# Editing an antibody against the C-terminal domain of RuvA

A protein surface that mixes greasy side chains with exposed backbone poses a chemical problem: a binder must cover the hydrophobic parts without leaving buried polar groups short of hydrogen bonds. The site here was of that kind, with two helical stretches and adjoining loop residues. It belonged to a Flavobacteriales protein containing the C-terminal domain of the Holliday junction DNA helicase RuvA. All structures and binding outcomes were computed, and none was measured.

Target sequence: MGAKTAQRIIVDLQDKLGKSSDVKISAVVNNKVKDETLSALTMLGFNKNQAEKTVVKILKSNPEINVEQAIKEALKLL

Starting antibody Fv: VH: EVQLQQSGPVLVKPGASVKISCKASGYTFTSSGIHWVRQSNGKSLEWIGRIDLLDGETSYKHNFKDKASLTVDKSSSTAYMELHSLTSEDSAVYYCARDPLTYWGQGTTLTVSS VL: QAVVTQESALTTSPGETVTLTCRSSTGAVTTGHNANWVQEKPDHLFTGLIAGTSIQMPGVPARFSGSLIGDKAALTITGAQTEDEAIYFCALRYGDHFVFGGGTKLTVL

Backbone model:
Amino acid sequence: MGAKTAQRIIVDLQDKLGKSSDVKISAVVNNKVKDETLSALTMLGFNKNQAEKTVVKILKSNPEINVEQAIKEALKLL
Amino acid sequence: EVQLQQSGPVLVKPGASVKISCKASGYTFTSSGIHWVRQSNGKSLEWIGRIDLLDGETSYKHNFKDKASLTVDKSSSTAYMELHSLTSEDSAVYYCARDPLTYWGQGTTLTVSS
Amino acid sequence: QAVVTQESALTTSPGETVTLTCRSSTGAVTTGHNANWVQEKPDHLFTGLIAGTSIQMPGVPARFSGSLIGDKAALTITGAQTEDEAIYFCALRYGDHFVFGGGTKLTVL
Repeated sequence: MGAKTAQRIIVDLQDKLGKSSDVKISAVVNNKVKDETLSALTMLGFNKNQAEKTVVKILKSNPEINVEQAIKEALKLL
Repeated sequence: EVQLQQSGPVLVKPGASVKISCKASGYTFTSSGIHWVRQSNGKSLEWIGRIDLLDGETSYKHNFKDKASLTVDKSSSTAYMELHSLTSEDSAVYYCARDPLTYWGQGTTLTVSS
Repeated sequence: QAVVTQESALTTSPGETVTLTCRSSTGAVTTGHNANWVQEKPDHLFTGLIAGTSIQMPGVPARFSGSLIGDKAALTITGAQTEDEAIYFCALRYGDHFVFGGGTKLTVL
């Protein structure tokens, strides 16, 4: 793998990040909200797979939801 | 709305066994576990055990391992607790509660009298 | 065997802030103890208020909050109401089981 091939990979990644930065930032935030919400729900005693399905549904319906609100919404559904 | 409906009061003699039911409605039955708790003399609460409603895994407080047997029937959304070798010391009100300890059944009064 | 200790009784007045505490014989209460707060009203009416130390259950009035204060779990009622007169139990998780405290009788005069 030569230096020019490595530089092209870096340029391609930077281009993809620039074109979809809002999407990638939102996906990173949603993954963090998903993980923290799921961790709280499993600590409360909910089945991990059932809780994850519910959290994913909530995030799809309300992508801007924060962890506290996501937990409250999940508790209504679980 | 989430509801846990327990079977009715029971009067039995010492040495008997009894099976108490807890029928769940208003939520996905397997999303969490069911706890069993007893209240003696209308005051203290004592945790008995928990059953996972998806795979039937159980955990018991040590002093209840030989006293209680927890089971589940997923097709009827019903959890059961069987109590064995009853004595007058087992007279109490028995509750089921959903994980977390948010929703409770109405209680089942058990009276063990000779 | 762990012992969970609560105040036996507390008295407050409508509009006042009151804090109930929950102590573990094994040491400091942590978030790993998954503290639950349960209200018992007359005729054996049990309702879970707080789980996971501080997570408020659906339908529970905003005046109820849970926290860790020092080495204890705490239930705070901010602006107590007369209908808050009840017995309050805490439950702490140790491994895969819970231990209940003795309950606090809250009187609101």

Numbering is sequential along each chain. Antibody residues carry a VH or VL label, and unlabelled residues belong to the target.

In the starting model, VH Ser32, Asp99 and Pro100 lay against the Leu44–Gly45–Phe46 turn, while VL Ile55 and Pro58 covered Leu44, Ile71, Leu75 and Lys76. Hydrogen bonds reached the backbone of Met43, Gly45, Asn47 and Leu78, as well as Gln50. Each step edited the best design so far, called the reference, and was compared with it.

## Step 1: VH Asp99Asn + VL Gly52Lys

This pair came out far behind in the prediction. VH Asp99, in CDR-H3, had rested on Gly45, and VL Gly52, in CDR-L2, had grazed Met43 and Leu44. The variant could not be placed reliably on the target. Asparagine keeps aspartate's shape but drops its charge, while lysine adds a long, charged chain beside hydrophobic residues, so either could have been responsible.

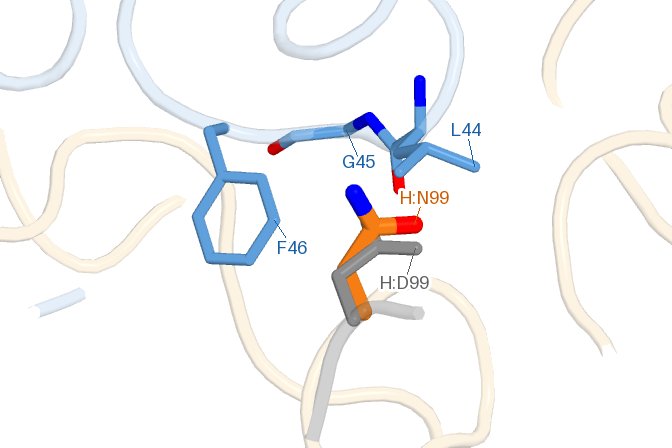
VH Asp99Asn overlaid on the reference pose near Leu44, Gly45 and Phe46, with the old side chain gray, the new one orange and target residues blue. Each close-up shows one of several predicted models, with close polar atoms joined by dashes; only those that persist from model to model count as bonds in the text.

## Step 2: VH Arg98Glu + VL Asn34Glu

The two glutamates left the design far behind in the prediction, with no dependable binding geometry. VH Arg98 had hydrogen-bonded to the backbone of Leu78, and VL Asn34 to that of Met43. Glutamate cannot ordinarily donate a hydrogen bond, so it probably suited neither site's backbone oxygens.

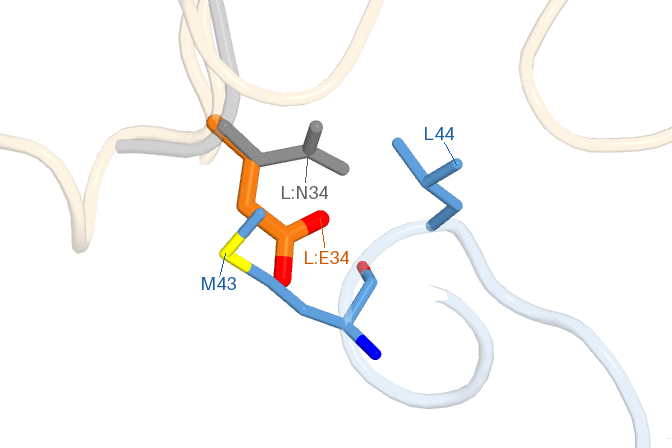
VL Asn34Glu overlaid on the reference pose beside Met43 and Leu44.

## Step 3: VH Thr28His + VH Thr30Ser

These CDR-H1 edits came out level in the prediction, and the reference stayed. VH His28 lost threonine's faint contact with Gln50. VH Ser30 only brushed Asn47 and Gln50, where threonine had hydrogen-bonded to Gln50. That bond therefore appeared dispensable here.

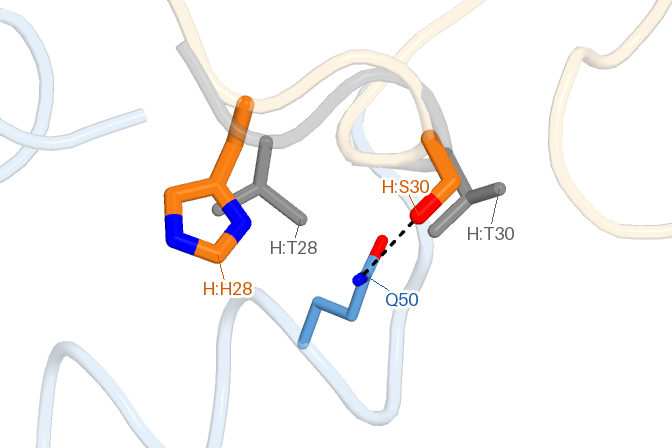
VH Thr30Ser and VH Thr28His near Gln50.

## Step 4: VH Tyr27Phe + VH Ser31Asp

The prediction showed no real change, so neither edit was kept. VH position 27 had no persistent target contact with either ring. VH Asp31 retained serine's backbone-to-backbone bond with Asn47 and both touched and hydrogen-bonded to Gln50, but VH Thr30 lost its own bond to Gln50. One partner seems simply to have replaced another.

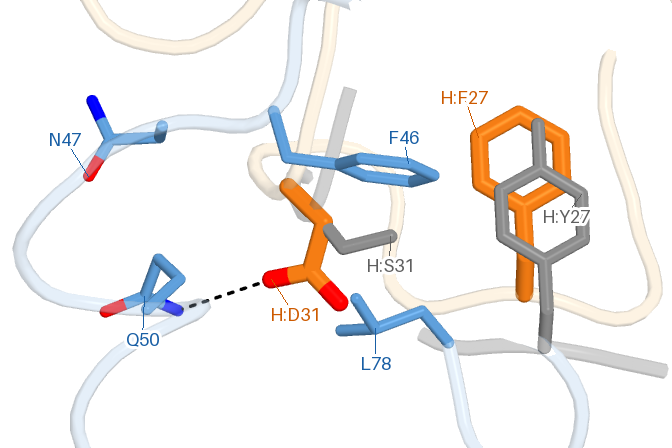
VH Ser31Asp and VH Tyr27Phe with Phe46, Asn47, Gln50 and Leu78.

## Step 5: VH Asp99Glu + VL Gly52Ser

The variant fell far behind in the prediction. No trustworthy pose replaced the old contacts of VH Asp99 with Gly45 and VL Gly52 with Met43 and Leu44. The charge was preserved and each side chain grew only a little, which suggests a tight geometric requirement at one or both positions.

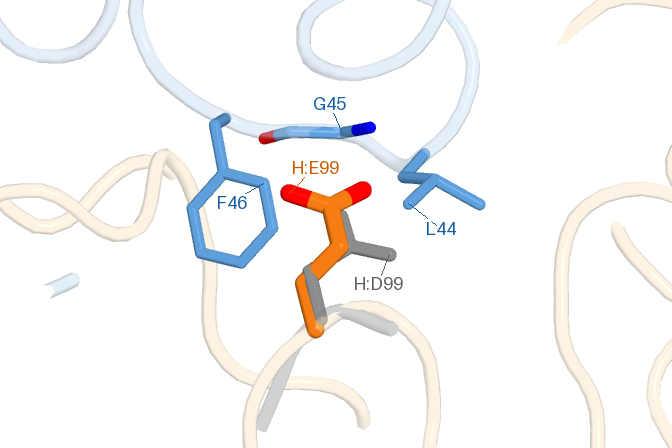
VH Asp99Glu overlaid on the reference pose near Leu44, Gly45 and Phe46.

## Step 6: VL Ile55His + VL Pro58Thr

Editing these CDR-L2 residues put the design far behind in the prediction and left its placement uncertain. VL Ile55 had covered Leu44 and Ile71, and VL Pro58 had lain against Leu75 and Lys76. More polar replacements probably matched this greasy face poorly, and removing proline may also have loosened the loop.

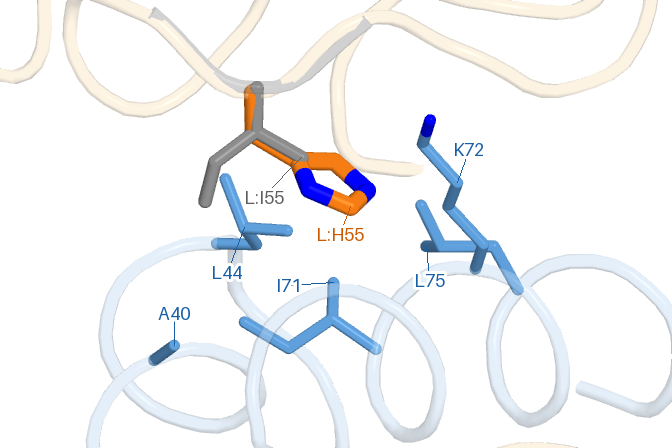
VL Ile55His overlaid on the reference pose among Leu44, Ile71, Lys72 and Leu75.

## Step 7: VH Ile34Met + VH Arg98Lys

This design came out ahead in the prediction and became the reference. VH Lys98, still a positively charged donor, kept the bond to the Leu78 backbone. Neither residue at VH position 34 held a steady target contact, and VL Arg93 lost its bond to the Met43 backbone. These contacts did not explain the gain.

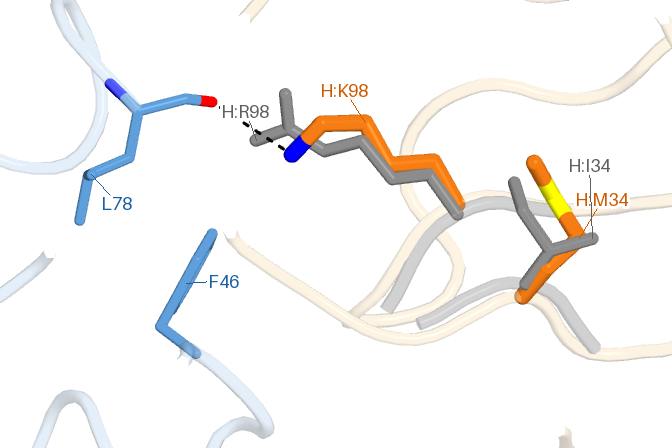
VH Arg98Lys and VH Ile34Met with Phe46 and Leu78.

## Step 8: VH Thr30Ile + VL Gln56Arg

The prediction placed this pair behind the reference. VH Ile30 leaned on Gln50 but could not make threonine's hydrogen bond. VL Gln56 had grazed Leu75, whereas the arginine brought a positive charge close to Lys72. VL Arg93 regained its Met43 bond. Because step 3 had tolerated losing the Gln50 bond, charge repulsion is a plausible cause, though it was not isolated.

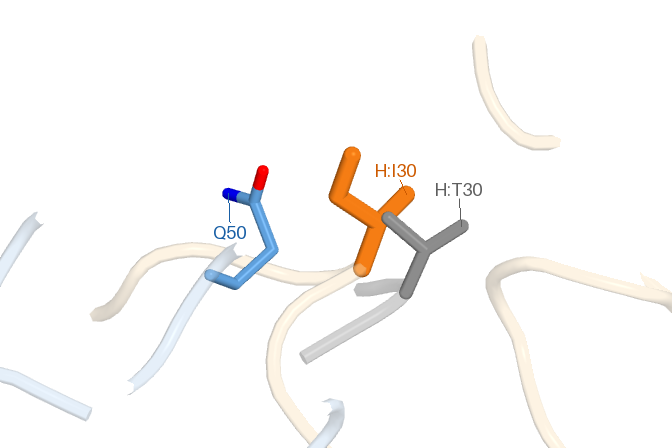
VH Thr30Ile beside Gln50.

## Step 9: VL His33Asn + VL Asn34Pro

These CDR-L1 edits moved the design ahead in the prediction, and both were carried forward. VL position 33 made no lasting target contact before or after. VL Asn34 by now only skimmed Met43, as did the proline, so no hydrogen bond was sacrificed. VL Arg93 gained a bond to the Leu44 backbone, perhaps because the altered loop positioned it better.

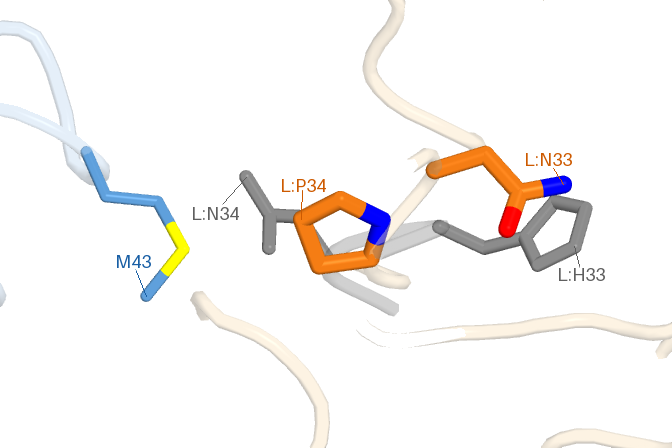
VL Asn34Pro and VL His33Asn near Met43.

## Step 10: VH Ser32Arg + VH Arg50Tyr

The result came out far behind in the prediction, without a credible pose. Small VH Ser32 had fitted against Phe46, where arginine may have been too bulky. VH Arg50 had bonded to the Gly45 backbone, a contact that tyrosine's rigid ring might not reproduce.

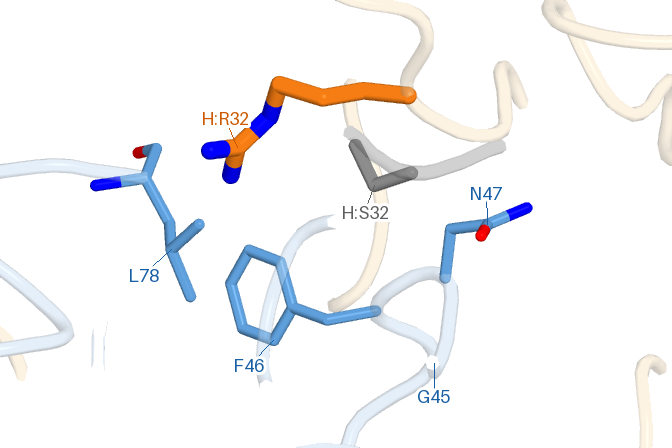
VH Ser32Arg overlaid on the reference pose near Gly45, Phe46, Asn47 and Leu78.

## Step 11: VH Asp52Asn + VH Lys98Arg

Together these came out ahead in the prediction, giving a new reference. VH Asp52, in CDR-H2, had hardly reached Asn47, but asparagine, which can both donate and accept, hydrogen-bonded to it. VH Lys98 had slipped to faint contacts with Phe46 and Leu78, and arginine restored the Leu78 backbone bond. VH Leu54 also settled against Asn47, and VL Ile55 against Ile71. Either edit, or both, could have supplied the gain.

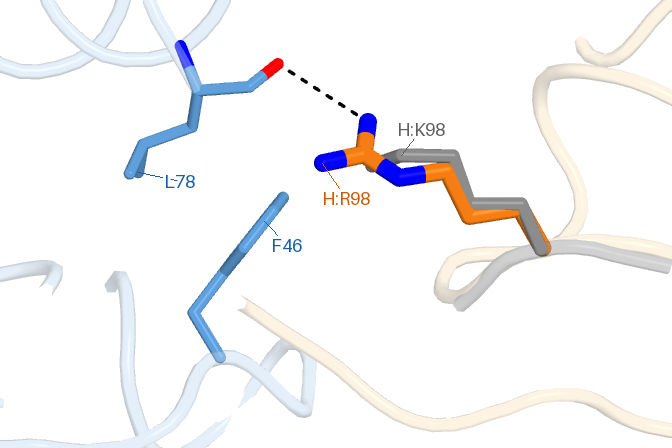
VH Lys98Arg beside Phe46 and Leu78.

## Step 12: VH Asn52Leu + VH Pro100Trp

In the prediction this variant landed far behind, and no convincing complex emerged. Leucine removed the amide through which VH Asn52 had bonded to Asn47. Tryptophan replaced the compact VH Pro100 against Leu44 and Phe46, where a much larger ring may not have fitted despite being hydrophobic.

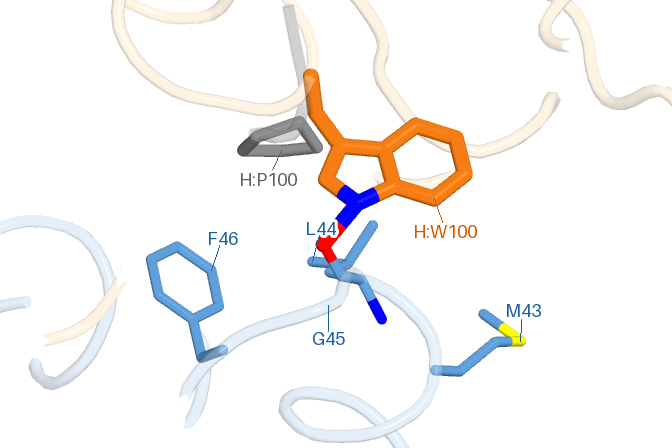
VH Pro100Trp with Met43, Leu44, Gly45 and Phe46.

## Step 13: VH Asp99Trp + VL Met57Ile

Here the design came out far behind in the prediction and could not be docked with confidence. VH Asp99 had sat on Gly45, and VL Met57 on Leu75. Tryptophan removed the charge and added bulk, while isoleucine traded a flexible chain for a branched one. Their effects could not be separated.

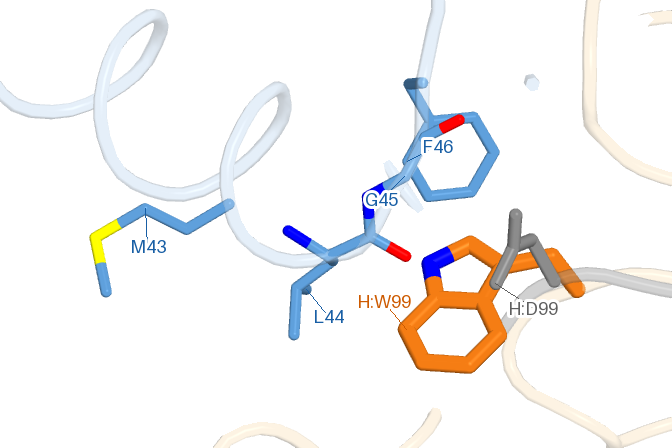
VH Asp99Trp overlaid on the reference pose near Met43, Leu44, Gly45 and Phe46.

## Step 14: VH Gly33His + VH Asp99Ser

This combination came out behind in the prediction. VH Gly33 had only brushed Gly45, whereas histidine pressed against it and made a backbone-to-backbone bond. VH Ser99 kept aspartate's contact with Gly45. However, VH Arg50 lost its Gly45 bond and VL Arg93 switched from the Leu44 backbone to that of Met43, so the new contact may have disturbed a better arrangement.

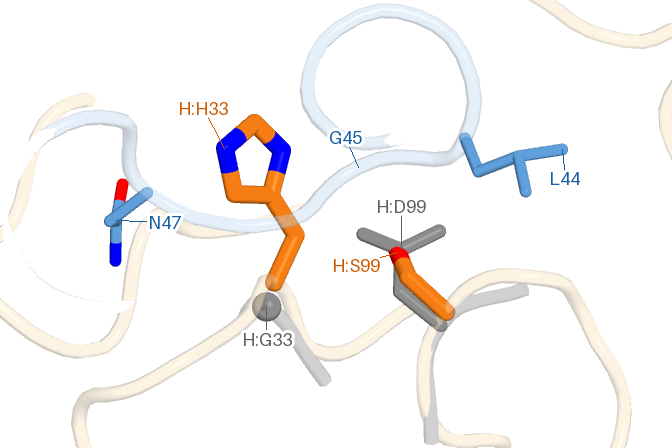
VH Asp99Ser and VH Gly33His with Leu44, Gly45 and Asn47.

## Step 15: VH Leu54Met + VH Asp99Phe

The prediction put these edits far behind. VH Phe99 touched Leu44 as well as Gly45, and VH Met54 lay on Gln50 where leucine had lain on Asn47. VH Thr30 and Asn52 lost their bonds to Asn47, VH Arg50 lost its bond to Gly45, and VL Arg93 gained one to the Met43 backbone. The added hydrophobic contact apparently could not repay the lost polar network.

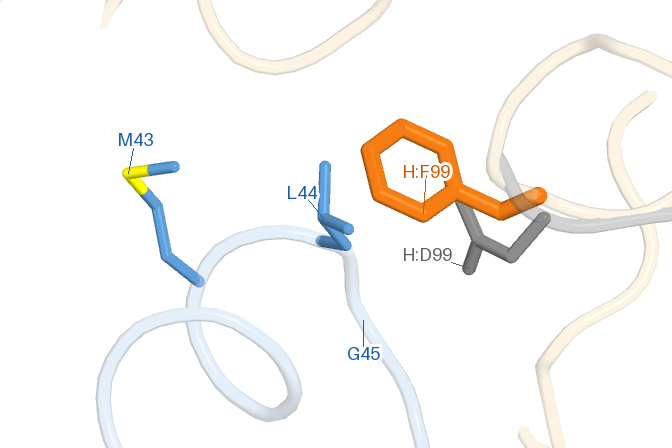
VH Asp99Phe near Met43, Leu44 and Gly45.

## Step 16: VH Thr28Asn + VH Asp99Ser

This variant came out far behind in the prediction. The antibody adopted a different pose, with VH Ser99 leaving Gly45 to touch Lys76 and bond to the backbone of Leu75 and Lys76. VH Asn28 lost threonine's light contact with Gln50. The same serine had stayed at Gly45 in step 14, so it did not dictate the shift by itself.

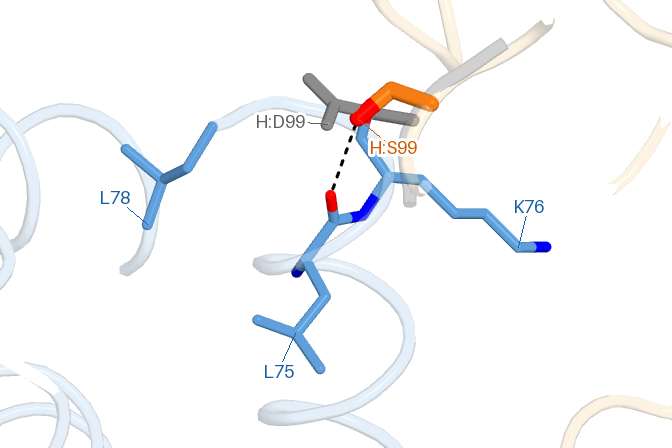
VH Asp99Ser near Leu75, Lys76 and Leu78, with the reference antibody overlaid on the new pose.

## The resulting design

The step 11 design was best overall, far ahead of the start in the prediction and with a confidently modelled interface. It carried VH Ile34Met + VH Asp52Asn + VL His33Asn + VL Asn34Pro, with VH position 98 back at arginine.

Final sequences: VH: EVQLQQSGPVLVKPGASVKISCKASGYTFTSSGMHWVRQSNGKSLEWIGRINLLDGETSYKHNFKDKASLTVDKSSSTAYMELHSLTSEDSAVYYCARDPLTYWGQGTTLTVSS VL: QAVVTQESALTTSPGETVTLTCRSSTGAVTTGNPANWVQEKPDHLFTGLIAGTSIQMPGVPARFSGSLIGDKAALTITGAQTEDEAIYFCALRYGDHFVFGGGTKLTVL

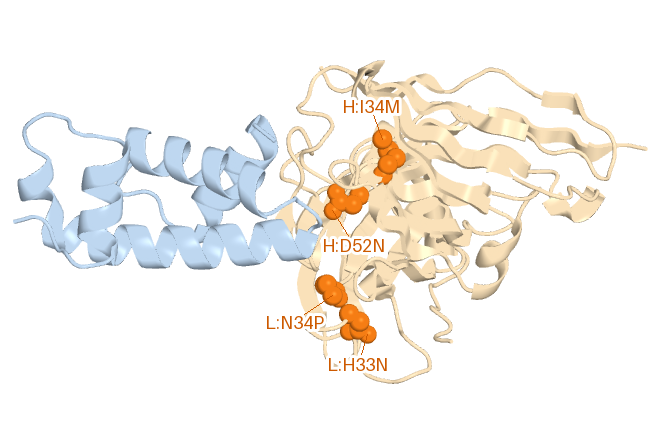
The final complex, with the target pale blue, the antibody pale orange and side chains that differ from the start as orange spheres.

## What this target wants

The predictions favored hydrogen-bond donors aimed at the exposed backbone: VL Arg93 at Leu44, VH Arg50 at Gly45 and VH Arg98 at Leu78, where lysine also served but less consistently. Around Asn47, they favored an amide at VH position 52, supported by VH Leu54 and the backbones of VH Thr30 and Ser31. Contacts with Gln50 were more forgiving.

The modelled packing relied on compact VH Ser32 and Pro100 at the turn, and on hydrophobic VL Ile55, Met57 and Pro58 across Leu44, Ile71 and Leu75. VH Asp99 and VL Gly52 looked best left alone, since every variant replacing either came out behind, although always with a second edit.

The predictions argued against bulk at the turn, acids facing backbone oxygens, polar groups on the hydrophobic face and positive charge beside Lys72.